A nanobody against a HicA family toxin

The target is a HicA family toxin from a type II toxin-antitoxin system of the DPANN group of archaea.

Target sequence: MSGKKTRDGLDLNRILCVAQEMGVEIRTGGKHPYNLNYKGMRPCPIATSTHAKKMVVPWMAEATGLERTNLYQAIRRGYLN

Starting nanobody: QVQLQESGGGLVQAGGSLRLSCTASGRRVYILGMGWFRQAPGKEREFVATVTWNRRDADYADSVKGRFTISRDNAKNTVYLQMNSLKPEDTAVYYCAASKGLVIKSESDYNYWGQGTQVTVSS

A model of the two together, with the target as the first chain:
């Protein structure tokens, strides 16, 4: 976990910390190392092959209603609040 | 450091309506869900209604479904509870609550609480 990054260079652990803080479900053990789940949305896969800015940030914005810029910054620092 | 301030409580006759408001203020805190709980004298505080920031997940206690409607004004950081067809058993202190997370299943999911507003429904 520590030191692993997405394809676009975001820290995987920090993405998961933000996801946990916002209260979405984090599933493991499928085709991808991690999948974010939230009621009424397609799962969001997260792996080192993922472009997080293009794939994870928009998913988080849809789930929370927060702006993409705010979610990107939260991922960079590793926490939402 | 989020402060919640309720308003709109009062005395109303059975069958009447009230609208509660709750405004969140504070710095650098994203609130993802807001809701209402109530506590009647001698009873445990119970869930009434909740809504998420994106308004995708609104939920209600069975006892209020069809009579109460929760809504949000995100620009004002305010949640509303429209209470129609009020009954004497709706008499309680109503508490606004706010959550930093999207999963809003129980009282423990809420991080911030208002001081409450009294609603009294007379027969």
């Amino acid at each position: 976990m520590s030191g692993k990054k997405t394809r676009d260079g975001l820290d995987l652990n920090r993405i998961l910390c933000v996801a946990q803080e916002m209260g979405v479900e984090i599933r493991t053990g499928g085709k991808h190392p991690y999948n974010l789940n939230y009621k009424g949305m397609r799962p969001c896969p997260i792996a080192t092959s993922t472009h997080a800015k293009k794939m994870v940030v928009p998913w988080m914005a849809e789930a929370t209603g927060l702006e993409r810029t705010n979610l990107y910054q939260a991922i960079r620092r590793g926490y939402l609040n | 450091q989020v402060q919640l301030q309720e308003s709109g409580g009062g005395l109303v006759q059975a069958g009447g309506s009230l609208r509660l408001s709750c405004t969140a203020s504070g710095r650098r805190v994203y609130i993802l869900g807001m809701g209402w709980f109530r506590q009647a004298p001698g009873k445990e505080r119970e869930f009434v209604a909740t809504v998420t920031w994106n308004r995708r997940d609104a939920d209600y206690a069975d006892s209020v479904k069809g009579r109460f409607t929760i809504s949000r004004d995100n620009a004002k950081n305010t949640v509303y509870l429209q209470m129609n067809s009020l009954k004497p058993e709706d008499t309680a202190v109503y508490y606004c609550a706010a959550s930093k997370g999207l999963v809003i299943k129980s009282e423990s999911d809420y991080n911030y609480w208002g001081q409450g507003t009294q609603v009294t429904v007379s027969s």

The site on the toxin combines helical residues, Glu21, Met22 and Glu62 to Thr64, with Val24 on a strand and the loop residues Gly23, Tyr38, Lys39, Gly65, Leu66, Leu80 and Asn81. Numbering runs sequentially along each chain and follows no antibody scheme. All structures and binding outcomes here are computed predictions, not measurements.

In the starting nanobody, Tyr30 and Leu32 of CDR1 lie against a patch that includes the toxin's Met22, Leu66 and Leu80. Trp53, Asn54, Arg56 and Asp57 of CDR2 supply hydrogen bonds, mostly to target backbone. In CDR3, Lys100 rests on the toxin's Asn81, and Leu102 on its Tyr38, Ala63 and Thr64. Every swap is made in the nanobody and judged against the working design, the best one so far.

When Arg56Phe is modeled, the complex is greatly destabilized. Arg56 forms a salt bridge with the toxin's Glu62 and a hydrogen bond to the backbone of its Gly40. Phenylalanine can form neither, which may be why the variant cannot be placed reliably on the target. The starting nanobody remains the working design.

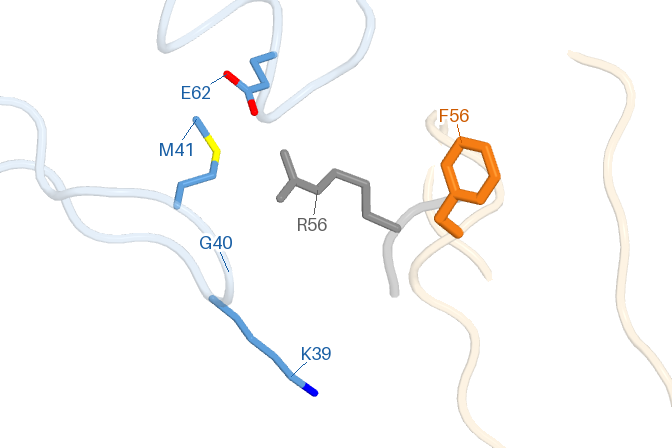
Arg56Phe laid onto the earlier pose, with the old side chain gray, the new one orange, and target residues Lys39, Gly40, Met41 and Glu62 blue. Dashes in these pictures mark polar contacts in a single prediction; a bond that most other predictions lack is treated as absent in the text.

Gly101Lys seems to help predicted binding. The glycine only grazes the toxin's Glu21 and Met22, whereas lysine lies along Met22 and Gly23 and hydrogen-bonds to the backbone of Gln20. A long hydrocarbon stem with an amine tip plausibly suits this surface, even though the nanobody's Lys100 loses its packing on the toxin's Asn81. The swap is carried forward.

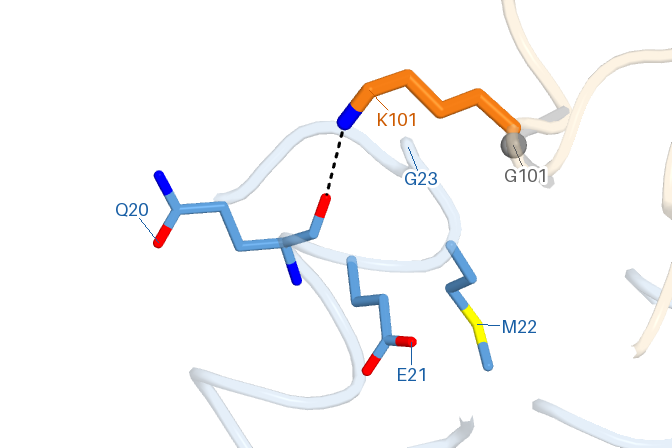
Gly101Lys beside target residues Gln20 to Gly23.

Given Lys101Ala, predicted binding drops sharply. Alanine loses the hydrogen bond to the toxin's Gln20 and is too short to do more than brush Glu21, Met22 and Gly23. The reach of lysine appears to matter in this design, and it stays.

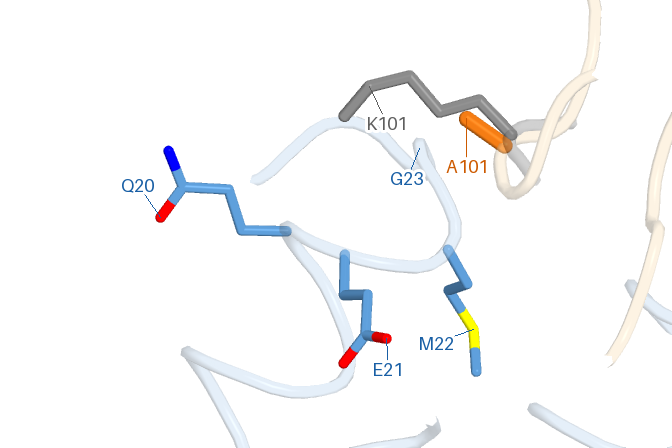
Lys101Ala beside target residues Gln20 to Gly23.

When Tyr30Ile and Trp53Tyr are modeled together, the complex is stabilized. Ile30 gives up tyrosine's packing and hydrogen bond with the toxin's Asn70, but still lies against Leu66, Leu80 and Asn81 and keeps its backbone hydrogen bond to Asn81. Tyr53 covers the toxin's Gly65, as tryptophan does, and adds Leu66. Elsewhere, the nanobody's Asp57 gains contact with the toxin's Lys39. The smaller pair may fit better around Leu66, although neither swap can be credited alone. Both enter the working design, in which Lys101 no longer shows its bond to the toxin's Gln20.

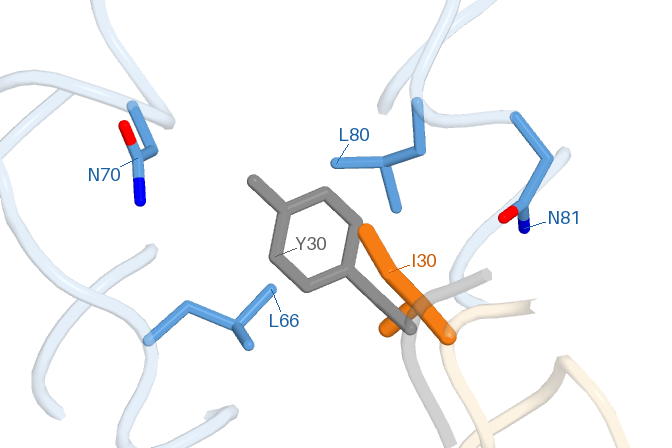
Tyr30Ile among target residues Leu66, Asn70, Leu80 and Asn81.

Lys101Gly with Leu102Phe seems to hurt predicted binding badly, and no dependable bound arrangement emerges. Glycine removes the side chain that covers the toxin's Met22 and Gly23. Leu102 nestles against the toxin's Tyr38, Ala63 and Thr64 while making a backbone-to-backbone hydrogen bond with Met22, and a rigid ring might disturb that fit. Either change could be responsible, and neither is kept.

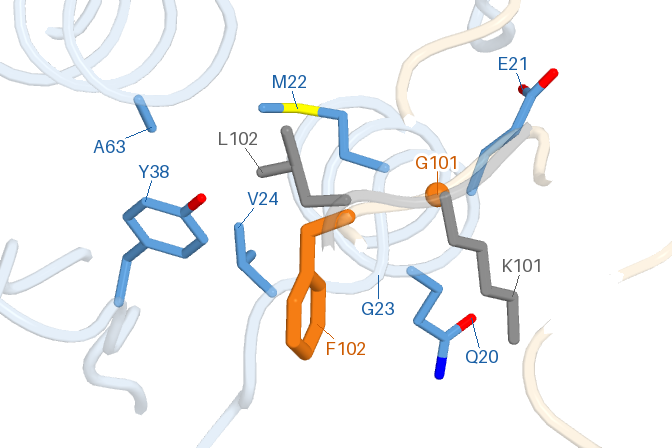
Lys101Gly and Leu102Phe with target residues Gln20 to Val24, Tyr38 and Ala63.

Given Tyr53Ile and Leu102Ile, predicted binding stays about level. Ile102 reproduces leucine's packing partners and backbone hydrogen bond, suggesting that the position accepts another aliphatic side chain of the same size. Ile53 meets the toxin's Thr64 instead of Gly65 and Leu66, and the nanobody's Val103 picks up the toxin's Gly23. The exchange brings no clear benefit, so the working design stands.

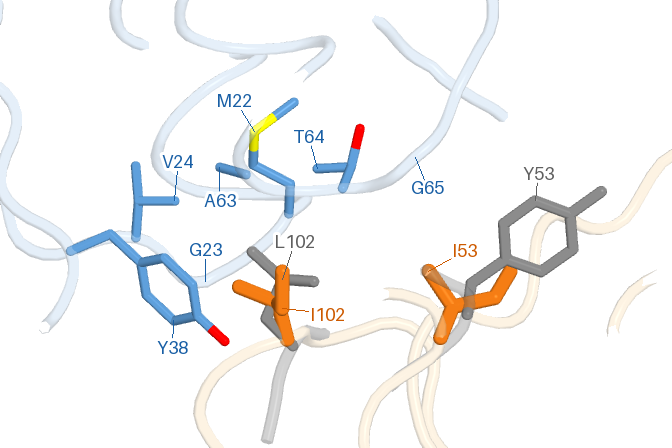
Tyr53Ile and Leu102Ile with target residues including Met22, Tyr38, Thr64 and Gly65.

Modeling Leu32Ile with Val103Leu greatly destabilizes the complex. Leu32 touches the toxin's Met22, Thr64 and Leu66, while isoleucine, which branches closer to the backbone, misses Thr64. Val103 rests against the toxin's Lys39, while leucine merely skims Tyr38. Both swaps preserve hydrophobic character, so shape is the likely difficulty at one position or both. They are discarded.

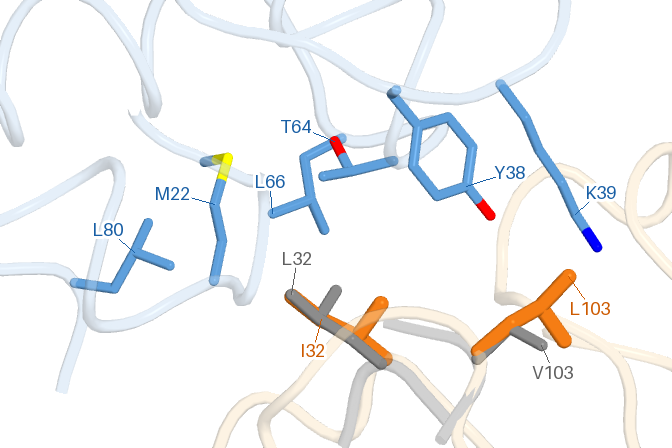
Leu32Ile and Val103Leu with target residues including Met22, Tyr38, Lys39, Thr64 and Leu66.

Lys100Arg seems neutral for predicted binding. Both side chains make only glancing contact with the toxin's Glu21, Met22 and Asn81, so trading one long cation for another probably changes little. Lys100 is retained.

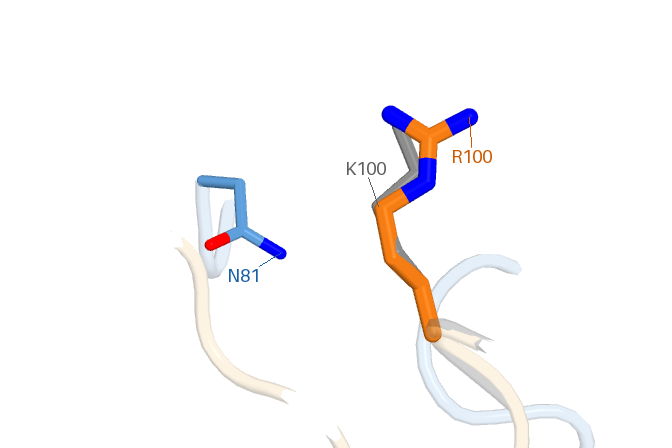
Lys100Arg near target residue Asn81.

With Val29Asp and Leu32Gln, expected binding drops steeply, and the nanobody finds no trustworthy position on the toxin. Val29 hardly reaches the toxin's Asn81, but Leu32 lies on the largely nonpolar surface of Met22, Thr64 and Leu66. Burying an amide there would be expected to cost hydration with little return, though the new charge at position 29 may also contribute. Neither swap is adopted.

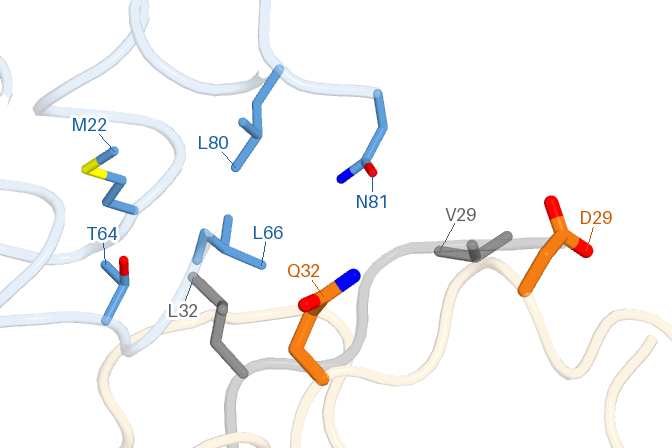
Val29Asp and Leu32Gln with target residues Met22, Thr64, Leu66, Leu80 and Asn81.

When Val29Ala and Tyr53Phe are modeled, the complex is destabilized. Position 29 remains marginal, while Phe53 fails to hold tyrosine's contacts with the toxin's Gly65 and Leu66. Contacts shift along the nanobody's CDR2. Asn54 trades its hydrogen bond to target Ala63 for packing on Gly65, and Asp57 leaves target Lys39. Arg55 settles on target Tyr38 and takes over from Arg56 in the salt bridge to Glu62. The tyrosine hydroxyl may help orient the ring, but the swaps are not separated, and the earlier Ile53 design manages without a hydroxyl. The working design is unchanged.

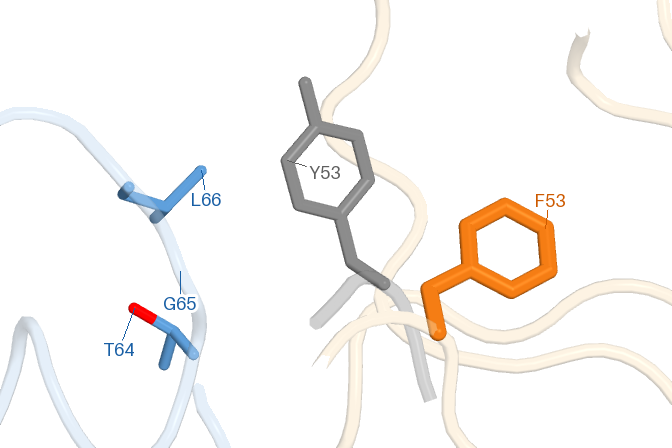
Tyr53Phe beside target residues Thr64, Gly65 and Leu66.

Leu32Gln with Lys101Tyr appears to hurt computed binding severely, leaving no credible complex to inspect. Glutamine again replaces the leucine that covers the toxin's Met22, Thr64 and Leu66, and a broad ring replaces the flexible lysine over Met22 and Gly23. A second poor result with Gln32 casts suspicion on it without isolating it. Both swaps are set aside.

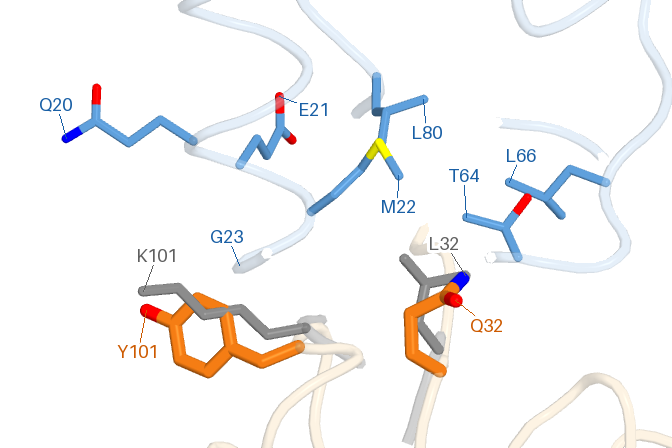
Leu32Gln and Lys101Tyr with target residues including Met22, Gly23, Thr64 and Leu66.

Given Leu32Phe, predicted binding drops. The ring keeps leucine's partners and even reaches the toxin's Leu80. Elsewhere, however, the nanobody's Asp57 loses its packing on target Lys39, and Lys101 its packing on target Met22. The extra bulk may shift how the other loops sit, so that a local gain costs more than it brings. Leu32 stays.

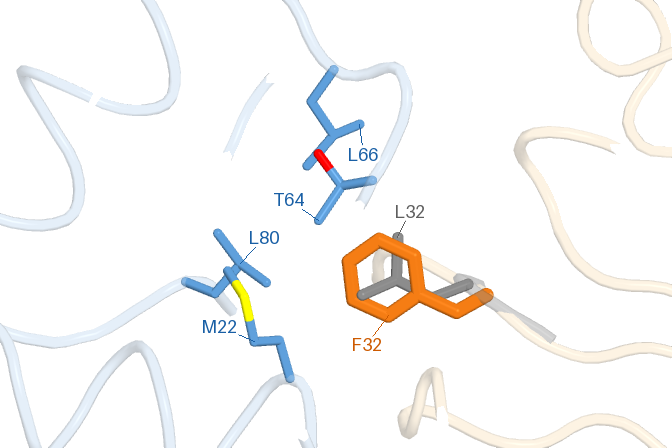
Leu32Phe among target residues Met22, Thr64, Leu66 and Leu80.

When Thr52Gln and Ser99Ala are modeled, the complex is stabilized. The contacts do not explain why. Position 52 only brushes the toxin's Tyr38 before and after, position 99 has no lasting target contact in either form, and the nanobody's Arg56 loses its salt bridge to target Glu62. An effect on loop shape is possible but unproven. Both swaps join the working design.

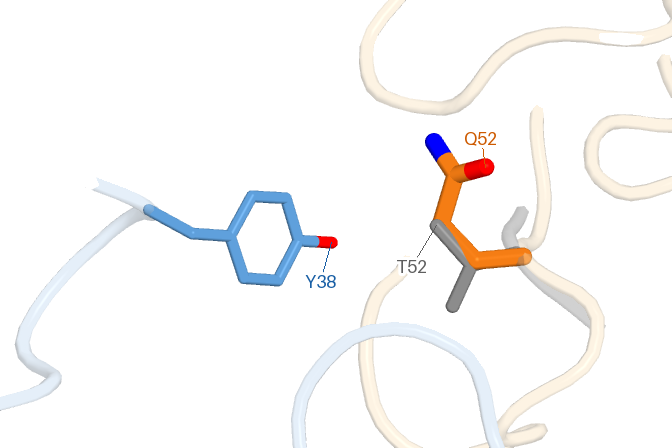
Thr52Gln near target residue Tyr38.

Ile30Leu with Lys100Ser seems to hurt predicted binding. Leu30 keeps the packing on the toxin's Leu66 and Leu80 and the backbone hydrogen bond to Asn81, but no longer packs against Asn81. Ser100 also loses lysine's faint touch on that residue. Thinner coverage of the toxin's C-terminus is a plausible cause, and the pair is not kept.

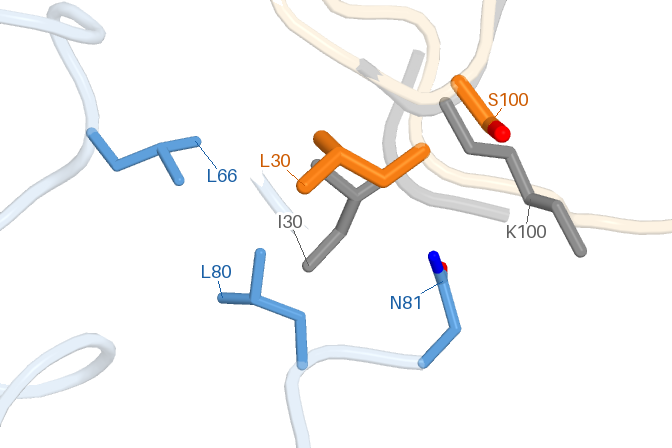
Ile30Leu and Lys100Ser with target residues Leu66, Leu80 and Asn81.

Given Arg56Phe and Leu102Thr, computed binding falls sharply, and the placement of the nanobody becomes uncertain. Arg56 now hydrogen-bonds to the backbone of the toxin's Glu62, which a phenyl ring cannot do. Threonine offers the toxin's Tyr38, Ala63 and Thr64 less nonpolar surface than leucine does. Since Arg56Phe alone is very damaging in the starting design, threonine's share is unknown. Neither is carried forward.

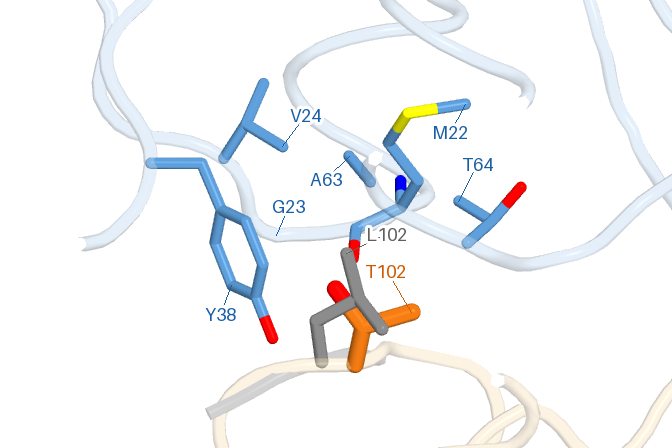
Leu102Thr laid onto the earlier pose, with target residues including Met22, Tyr38, Ala63 and Thr64.

Modeling Asp57Arg with Val103Trp strongly destabilizes the complex. Arg57 still lies against the toxin's Tyr38 and Lys39, but loses aspartate's hydrogen bond to Tyr38 and brings a positive charge close to Lys39. Trp103 makes only fleeting contacts where valine now has no steady ones. The nanobody's Asn54 gains packing on target Thr64, while Arg56 loses its bond to the backbone of target Glu62. Repulsion and lost hydrogen bonds are likely contributors, though tryptophan's bulk cannot be excluded. The working design stands.

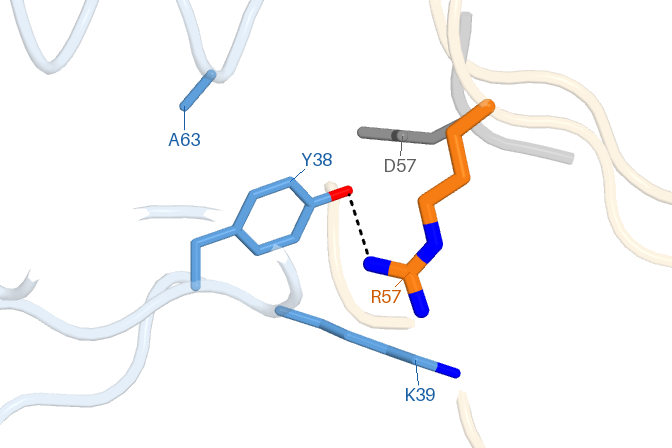
Asp57Arg beside target residues Tyr38, Lys39 and Ala63.

Lys101Ala, made in the present working design, seems about neutral for predicted binding. Packing on the toxin's Met22 and Gly23 again dwindles to a light touch, yet the earlier large penalty is absent. This time lysine has no hydrogen bond to the toxin's Gln20 to lose, which suggests that its earlier value lay in that bond more than in packing. Lys101 is retained.

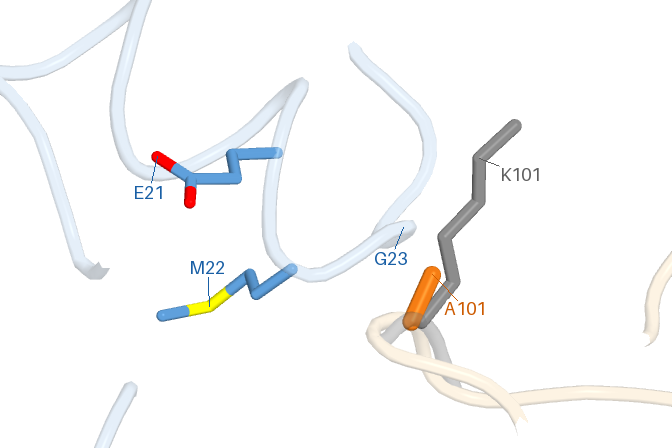
Lys101Ala beside target residues Glu21, Met22 and Gly23.

The best design overall carries Tyr30Ile, Thr52Gln, Trp53Tyr, Ser99Ala and Gly101Lys. It is predicted to bind far better than the starting nanobody, and its interface is modeled with confidence.

Final sequence: QVQLQESGGGLVQAGGSLRLSCTASGRRVIILGMGWFRQAPGKEREFVATVQYNRRDADYADSVKGRFTISRDNAKNTVYLQMNSLKPEDTAVYYCAAAKKLVIKSESDYNYWGQGTQVTVSS

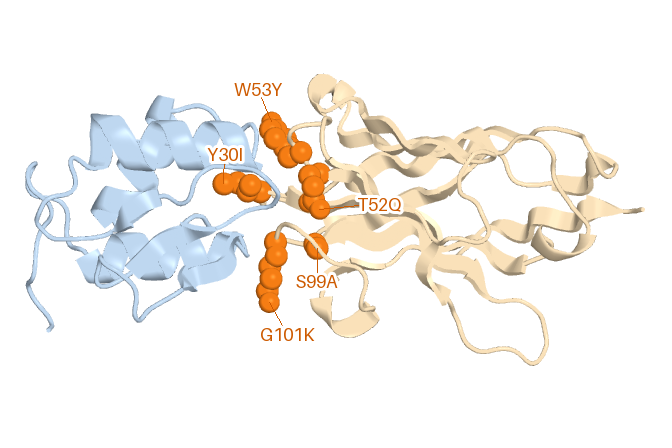
The whole final complex, with the target pale blue, the nanobody pale orange, and side chains that differ from the start as orange spheres.

Against this toxin, the predictions favor medium-sized aliphatic side chains at nanobody positions 30, 32 and 102. Isoleucine at 30 covers the toxin's Leu66, Leu80 and Asn81, and leucine at 32 spans its Met22, Thor64 and Leu66. Every design that replaces Leu32 fares worse. At 102, leucine, or apparently isoleucine, fits against the toxin's Tyr38, Ala63 and Thor64 while pairing with the backbone of Met22.

In CDR2, the favored designs keep Asn54 and Arg56 as hydrogen-bond partners for target backbone, Asp57 beside the toxin's Tyr38 and Lys39, and Tyr53 over its Gly65 and Leu66. A salt bridge to the toxin's Glu62 appears dispensable. Lysine at 101 seems most useful when it reaches the backbone of target Gln20, and Gln52 with Ala99 is favored as a pair, for reasons the contacts leave open.

The predictions argue most directly against phenylalanine at 32 or 56. On the weaker evidence of paired swaps, they also discourage a polar side chain at 32, a positive charge at 57, and changes that loosen the packing on the toxin's Asn81.